# An antibody Fv against ribosomal protein uL29

The surface covered in this exercise belongs to large ribosomal subunit protein uL29 from Myxococcia. It is mostly helical and rich in charged side chains, and it brings the N-terminal stretch of the protein together with a segment much later in the sequence.

Target sequence: MSDVAEANALRERTDEELQSFIKEKQHELFRLRFQHFTGQLENTAKMKAVRREVARAKTLWAERHPSQRARLRAGGGEQGAES

Starting Fv: VH: EVQLQESGPSLVKPSQTLSLTCSVTGDSITSDSWSWIRKFPGNKLEYMGYIRIDGSTHYHPSLKSRISITRDTSKNQHYLQLSSVTTEDTATYYCANGNLDYWGEGTLVTVSA VL: DIVLTQSPATLSVTPGDSVSLSCRASQSIISSLHWYQQKSHESPRLLIKYASQLESGIPSRFSGSGSGTDFTLSINSVETEDFGMYFCQQSYRSDITFGGGTKLEIK

In silico complex, binder last:
Amino acid sequence: MSDVAEANALRERTDEELQSFIKEKQHELFRLRFQHFTGQLENTAKMKAVRREVARAKTLWAERHPSQRARLRAGGGEQGAES
Amino acid sequence: EVQLQESGPSLVKPSQTLSLTCSVTGDSITSDSWSWIRKFPGNKLEYMGYIRIDGSTHYHPSLKSRISITRDTSKNQHYLQLSSVTTEDTATYYCANGNLDYWGEGTLVTVSA
Amino acid sequence: DIVLTQSPATLSVTPGDSVSLSCRASQSIISSLHWYQQKSHESPRLLIKYASQLESGIPSRFSGSGSGTDFTLSINSVETEDFGMYFCQQSYRSDITFGGGTKLEIK
């Protein structure tokens, strides 16, 4: 899927769905980072792809809710790494 | 600029299927999701449903058994079908994009014996 | 369903007055609230998205505020072209709903 098609598909998500998407992808990124740190991850391309998905989703959230941006970051789990 | 135009019959008999076409110009329908909204007498708006970029659909629960939204990418059109209509389906029908920032002109459909 | 309750149902004003229209959601929708204008024989026109973001091409006399459950559309110095129906709409959940509308009419 191209970056434009992925961005368009993401913009179809409701705010409730977007919150869930961000949380799920942050969890996946944490798991991939652990596998990489322990030497169990042979291909880091997936980690880069998930990081990009999280960044894209967070950008969309900030566009929708500028005053609510901090609420996502304070909402619990660890923040994903930024490249 | 993106323009939308509804077309179809203005009069439908009870128990028939209402079929409307939305023709889109100025952009490809594969770049967005597309919605149908209707306005009843008395100015009440109801969101009927939409078709996503991937072709999957979401419908208002009260209409789910009677509604179908489809598209033809080669004609740059999307369609509404509403089966088993009654006089309570009399409304002005609009097509719009997913974010509801582009709307068609609307078409009045009367359901009458 | 998320119910959006608009008040008042009708607002009679003289051009030049400043007005506020209310929309209340039955549950928190954060800032997923949008405002539309519909004049007679026209399609709805998006004015404000995400509670407070003015849509391109909309006059700056329109503004929106609120979050959570209580939202306001404000028109500073109503012009004759502003009379018509105003609707709020939520996009927090896939089952999108509209408010019942407020009619802005000349006194």

Nothing here is measured at the bench: every structure and every effect on binding comes from a prediction model. Residues are numbered sequentially along each chain, not by an antibody numbering scheme. Each candidate is built on the best design so far and compared with it. At first that is the starting Fv, which the model cannot place on the target with confidence.

## CDR-H2 and the light-chain loops

According to the structural model, heavy-chain I53Y with light-chain Y92R decreases binding. A branched hydrocarbon in CDR-H2 becomes an aromatic ring, and a ring in CDR-L3 becomes a positive charge. Neither design has a reliable pose, so no contact explains the drop.

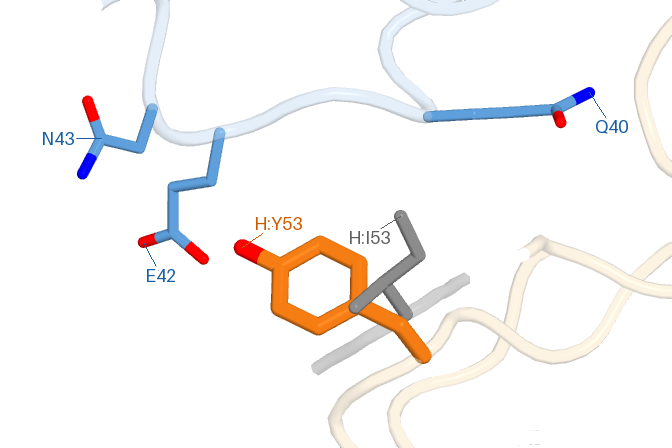
Heavy-chain I53Y near target Gln40, Glu42 and Asn43, with the old binder overlaid on the new pose; the old side chain is gray, the new one orange and the target's residues blue. Dashes in these pictures mark polar contacts in a single prediction; the description keeps to bonds found in a majority of the models.

The heavy-chain I53V, light-chain Y50G variant is a weaker predicted binder than the starting Fv. Valine is one carbon shorter than isoleucine, and glycine removes the CDR-L2 side chain altogether. Both take away potential packing surface, but the placement stays uncertain.

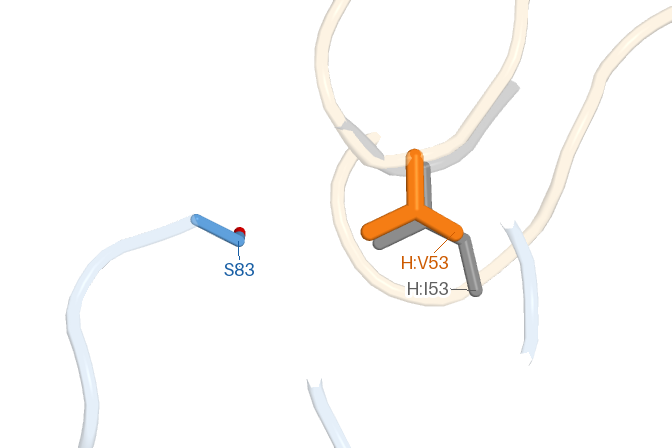
Heavy-chain I53V near target Ser83, with the old binder overlaid on the new pose.

For heavy-chain S33T with light-chain I30M/S31K, the computed effect on binding is unfavorable. This candidate adds a methyl group to CDR-H1 and two long, flexible side chains to CDR-L1, one of them charged. It does not settle on a site either.

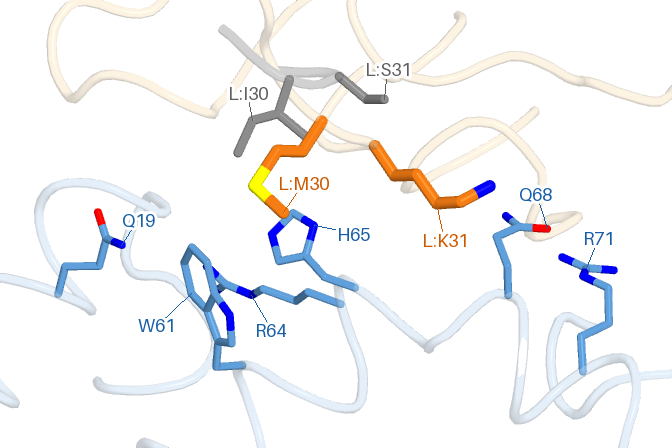
Light-chain I30M/S31K with target Gln19, Trp61, Arg64, His65, Gln68 and Arg71.

If heavy-chain I53L and light-chain S31V/S94G are introduced, binding is expected to weaken. Leucine only moves a branch point, while the light chain gives up two hydroxyls, one in CDR-L1 and one in CDR-L3. There are no dependable contacts to interpret.

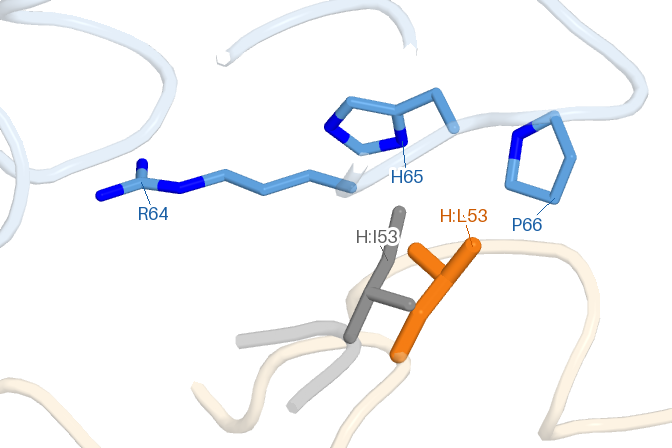
Heavy-chain I53L near target Arg64, His65 and Pro66, with the old binder overlaid on the new pose.

The model suggests that heavy-chain R52D with light-chain S31A leaves affinity lower than before. A positive charge in CDR-H2 turns negative, and CDR-L1 loses a hydroxyl. With the pose unresolved, we cannot say what either position faces.

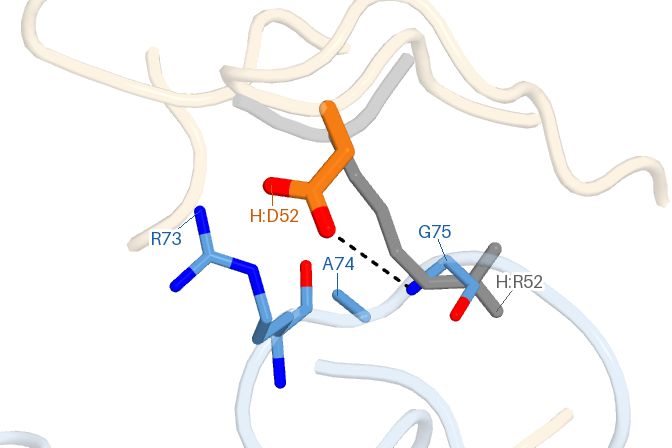
Heavy-chain R52D near target Arg73, Ala74 and Gly75, with the old binder overlaid on the new pose.

Light-chain S32Y/Y92M decreases binding in the model. CDR-L1 gains an aromatic ring and CDR-L3 loses one, and again no trustworthy complex emerges.

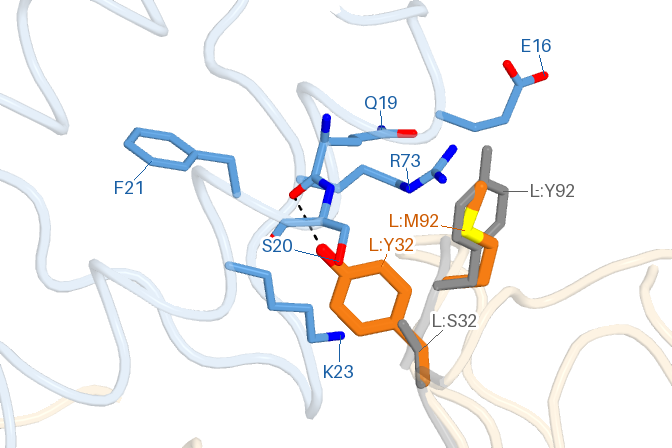
Light-chain S32Y/Y92M with target Glu16, Gln19, Ser20, Phe21, Lys23 and Arg73, the old binder overlaid on the new pose.

The light-chain S31H/S32T/Q53L variant is predicted to be a weaker binder than the best design so far, which is still the starting Fv. Two CDR-L1 serines grow, and a polar amide in CDR-L2 becomes hydrophobic. The pose remains too uncertain to supply a reason.

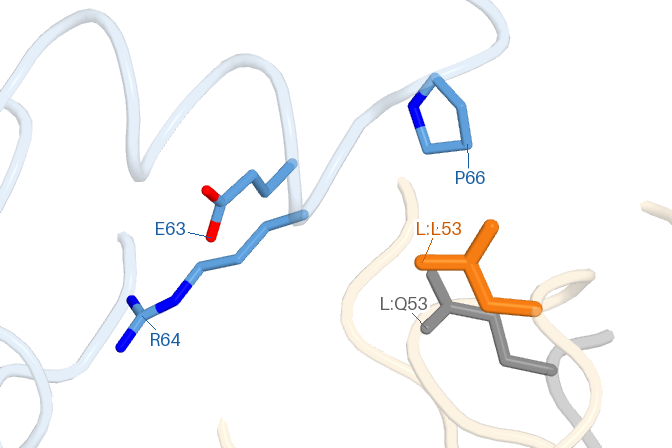
Light-chain Q53L with target Glu63, Arg64 and Pro66.

## CDR-H1, CDR-L3 and the surface around target Glu12 to Glu17

The computed effect of heavy-chain D32L with light-chain R93K is strongly favorable for binding, and this becomes the best design so far. The Fv now has a confident pose, yet the new residues make little contact. Heavy-chain Leu32, in CDR-H1, grazes target Glu12, and light-chain Lys93, in CDR-L3, brushes target Thr14 and Glu16.

One plausible reading is that the old aspartate was repelled by this acidic surface, so removing its charge lets the surrounding loops dock. Arginine to lysine keeps a positive charge there. Because the substitutions arrive together, neither can take the credit alone.

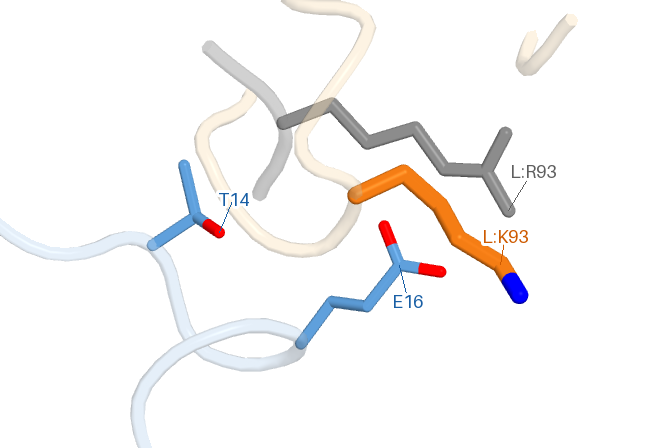
Light-chain R93K with target Thr14 and Glu16.

With light-chain S32G/S91L introduced, binding is expected to weaken sharply. In the best design so far, light-chain Ser32 hydrogen-bonds to target Asp15 and His65, and light-chain Ser91 makes a backbone-to-backbone hydrogen bond with Asp15. The candidate has no reliable pose.

Glycine removes a hydroxyl and may loosen CDR-L1. Leucine keeps the same backbone atoms, but its bulk could push CDR-L3 out of position: even a backbone contact depends on the side chain fitting.

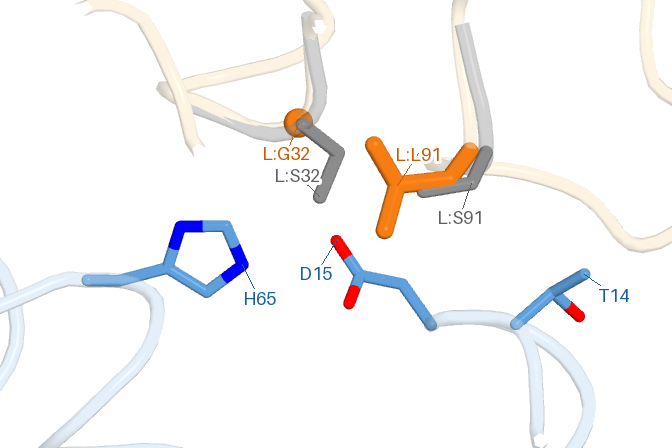
Light-chain S32G/S91L with target Thr14, Asp15 and His65, the variant overlaid on the earlier pose.

The model suggests that heavy-chain S31A with light-chain Y50R/S94V leaves affinity far lower than before. The defined pose disappears. Heavy-chain Ser31 has no steady contact to lose, but the other two residues are well engaged. Light-chain Tyr50 lies against target Arg64 and hydrogen-bonds to it, so an arginine here would bring like charges together.

Light-chain Ser94 hydrogen-bonds to target Thr14, Glu16 and Glu17, with a further backbone bond to Glu16 and packing against Glu17. Valine has no hydroxyl to offer this polar cluster. Either light-chain substitution could account for the loss.

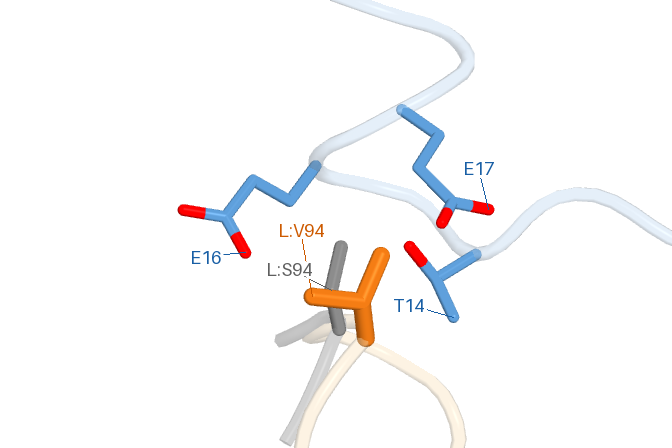
Light-chain S94V with target Thr14, Glu16 and Glu17, the variant overlaid on the earlier pose.

## The heavy-chain charges and the CDR-L1 contacts

According to the structural model, heavy-chain Y50K/N99R increases binding, and the pair is carried forward. Heavy-chain Tyr50, in CDR-H2, hydrogen-bonds to target Glu17; lysine turns that into a salt bridge. In CDR-H3, Asn99 rests on target Glu12, while the longer arginine packs against both Glu12 and Arg11, at the price of a like charge near Arg11.

A close approach between heavy-chain Arg52 and target Arg13, both positive, also disappears. The salt bridge is an attractive explanation for the gain, but it is not tested by itself.

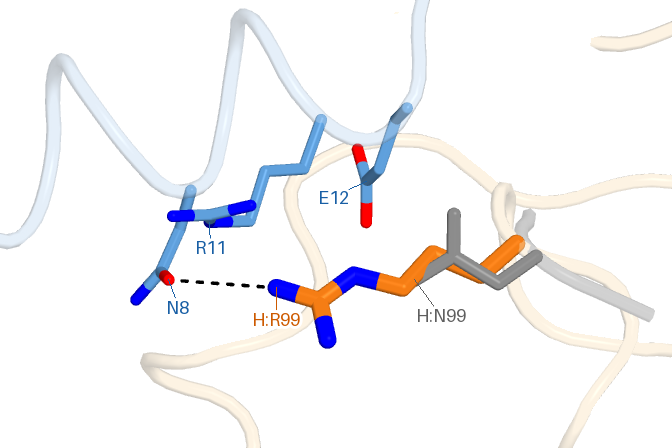
Heavy-chain N99R with target Asn8, Arg11 and Glu12.

The heavy-chain L32A, light-chain I30Y/S94N variant is a much weaker predicted binder than the best design so far. It cannot be placed confidently. Heavy-chain Leu32 by now packs on target Asn8 and Ala9 and makes a backbone hydrogen bond to Glu12; alanine offers much less packing surface.

Light-chain Ile30 nestles against target Trp61, His65 and Gln68, where tyrosine may be too large. Asparagine at light-chain position 94 is polar, but its longer amide may not reproduce the serine's hydrogen bonds. Three contact points change at once, so the cause stays open.

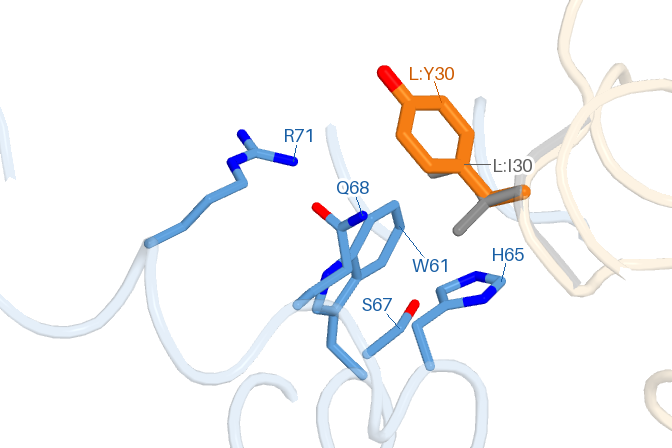
Light-chain I30Y with target Trp61, His65, Ser67, Gln68 and Arg71, the variant overlaid on the earlier pose.

For heavy-chain G98K with light-chain S32A, the predicted effect on binding is strongly unfavorable. Here the pose survives, so we can compare contacts. Heavy-chain Gly98, in CDR-H3, only skims target Glu12. Lysine packs on Glu12 and hydrogen-bonds to the backbone of Arg11, but it also brings its charge close to target Arg64. Light-chain Ala32 loses the serine's hydrogen bonds to target Asp15 and His65.

The neighbors shift too. Heavy-chain Ile53 gains packing on target Glu12, while heavy-chain Leu32 loses its Ala9 packing and Glu12 bond, and heavy-chain Arg99 no longer packs on Arg11. Crowding and repulsion from the lysine are plausible, though the missing hydroxyl is also a suspect at this stage.

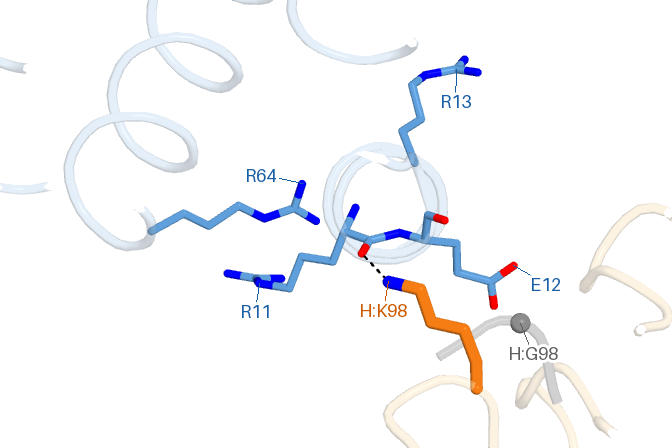
Heavy-chain G98K with target Arg11, Glu12, Arg13 and Arg64.

## The contacts around target Asp15, Arg64 and the first helix

If light-chain I29P/Y50L/Y92N is introduced, binding is expected to stay about the same, and the candidate is not kept. Light-chain Pro29, like the isoleucine, only brushes target Asp15 and His65. Light-chain Leu50 preserves the packing on target Arg64 without the tyrosine's hydrogen bond. Light-chain Asn92 keeps the packing on target Asp15 and the backbone bond with Glu16, and adds a hydrogen bond to Asp15.

Elsewhere, light-chain Gln53 loses its bond to the target Glu63 backbone, light-chain Ser94 loses its bond to Glu17, and heavy-chain Arg99 no longer holds its charge near Arg11. Gains and losses may cancel, but neither tyrosine appears indispensable.

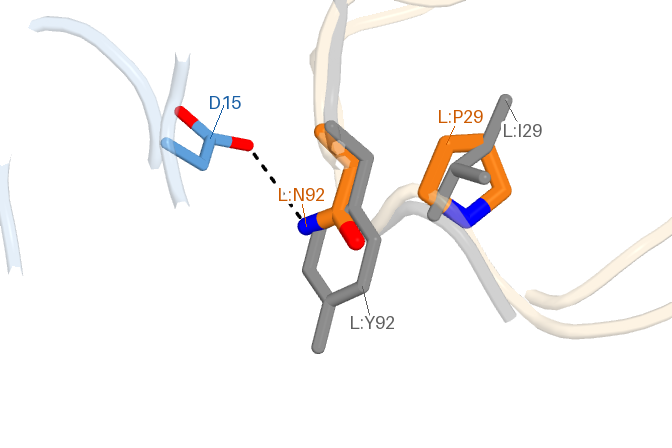
Light-chain I29P/Y92N with target Asp15.

The model suggests that heavy-chain S31N with light-chain S32A/S94T leaves affinity higher than before, and all three substitutions are kept. Heavy-chain Ser31 has only a glancing contact with target Glu12, whereas Asn31 makes a backbone hydrogen bond to Asn8. Heavy-chain Ile53 gains packing on target Met1, Ala5 and Asn8, although heavy-chain Leu32 gives up its Ala9 packing and Glu12 bond.

Light-chain Thr94 retains a hydroxyl, the bonds to target Thr14 and Glu16, and the packing on Glu17, losing only the Glu17 hydrogen bond. Valine has nearly the same shape, so the contrast suggests that the hydroxyl matters, though the accompanying substitutions differ.

Light-chain Ala32 again forfeits its hydrogen bonds to target Asp15 and His65. Since S32A fits within an improved design, heavy-chain G98K becomes the likelier cause of the earlier large drop.

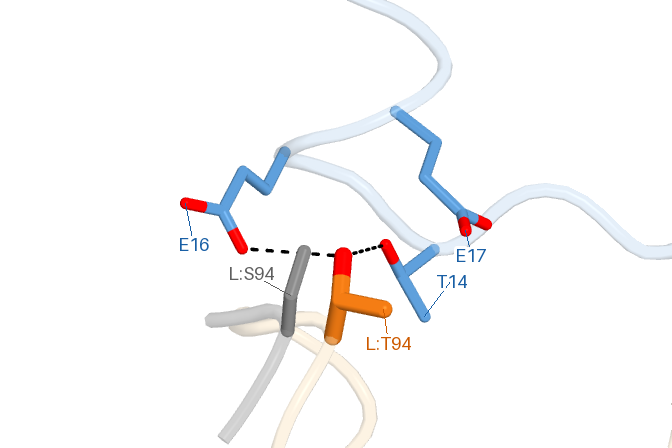
Light-chain S94T with target Thr14, Glu16 and Glu17.

According to the structural model, heavy-chain R99D with light-chain Q53Y leaves binding essentially unaffected, so the best design so far stands. Heavy-chain position 99 faces opposite charges, target Arg11 and Glu12. Arginine packs on both but has a like charge near Arg11. Aspartate forms a salt bridge with Arg11 and still packs on Glu12, but now has a like charge there, so one conflict seems to replace another. Light-chain Tyr53 makes the same hydrogen bond to the target Glu63 backbone as the glutamine.

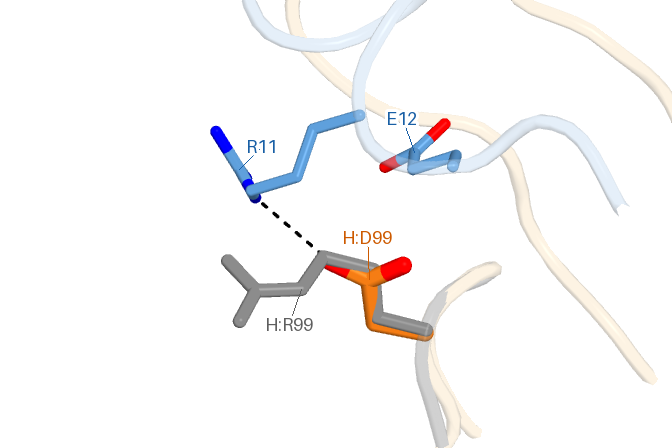
Heavy-chain R99D with target Arg11 and Glu12.

## The whole interface

The best design overall carries heavy-chain S31N/D32L/Y50K/N99R and light-chain S32A/R93K/S94T. It has a confident modelled interface and is predicted to bind far better than the starting Fv.

Final Fv: VH: EVQLQESGPSLVKPSQTLSLTCSVTGDSITNLSWSWIRKFPGNKLEYMGKIRIDGSTHYHPSLKSRISITRDTSKNQHYLQLSSVTTEDTATYYCANGRLDYWGEGTLVTVSA VL: DIVLTQSPATLSVTPGDSVSLSCRASQSIISALHWYQQKSHESPRLLIKYASQLESGIPSRFSGSGSGTDFTLSINSVETEDFGMYFCQQSYKTDITFGGGTKLEIK

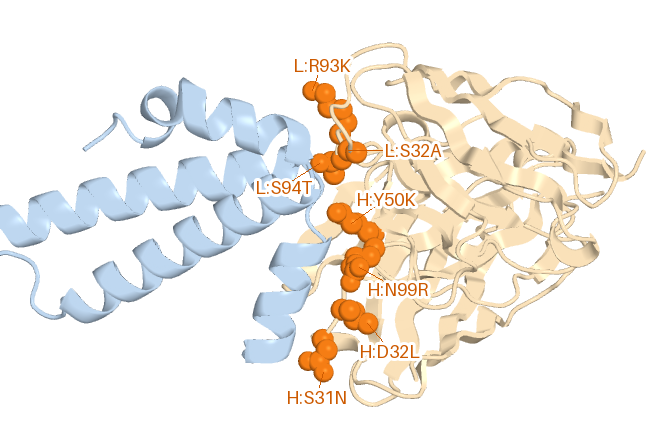
The final complex, with the target pale blue, the binder pale orange and the side chains that differ from the start as orange spheres.

At the target's acidic stretch, the predictions favor positive charges and small hydroxyl-bearing residues. Heavy-chain Lys50 and Arg52 form salt bridges with Glu17, and heavy-chain Ser33 hydrogen-bonds to Glu12. Serine or threonine suits light-chain position 94, beside target Thr14 and Glu16. Light-chain Ser91 and Tyr92 pair their backbones with target Asp15 and Glu16, while light-chain Ile96 packs on Thr14.

On either side, they favor uncharged packing. Heavy-chain Leu32 and Ile53 cover the target's N-terminal helix, where heavy-chain Asn31 adds a backbone bond. Light-chain Ile30 meets target Trp61, His65 and Gln68, light-chain Ser31 holds His65, and tyrosine or leucine at light-chain position 50 covers Arg64. Light-chain positions 53 and 92 look tolerant, and heavy-chain position 99 appears to accept either charge.

The predictions lean against an acidic residue at heavy-chain position 32, a positive charge near target Arg64 from heavy-chain position 98 or light-chain position 50, extra bulk at light-chain positions 30 and 91, and losing the hydroxyl at light-chain position 94. Each of these warnings is an inference from candidates with several substitutions.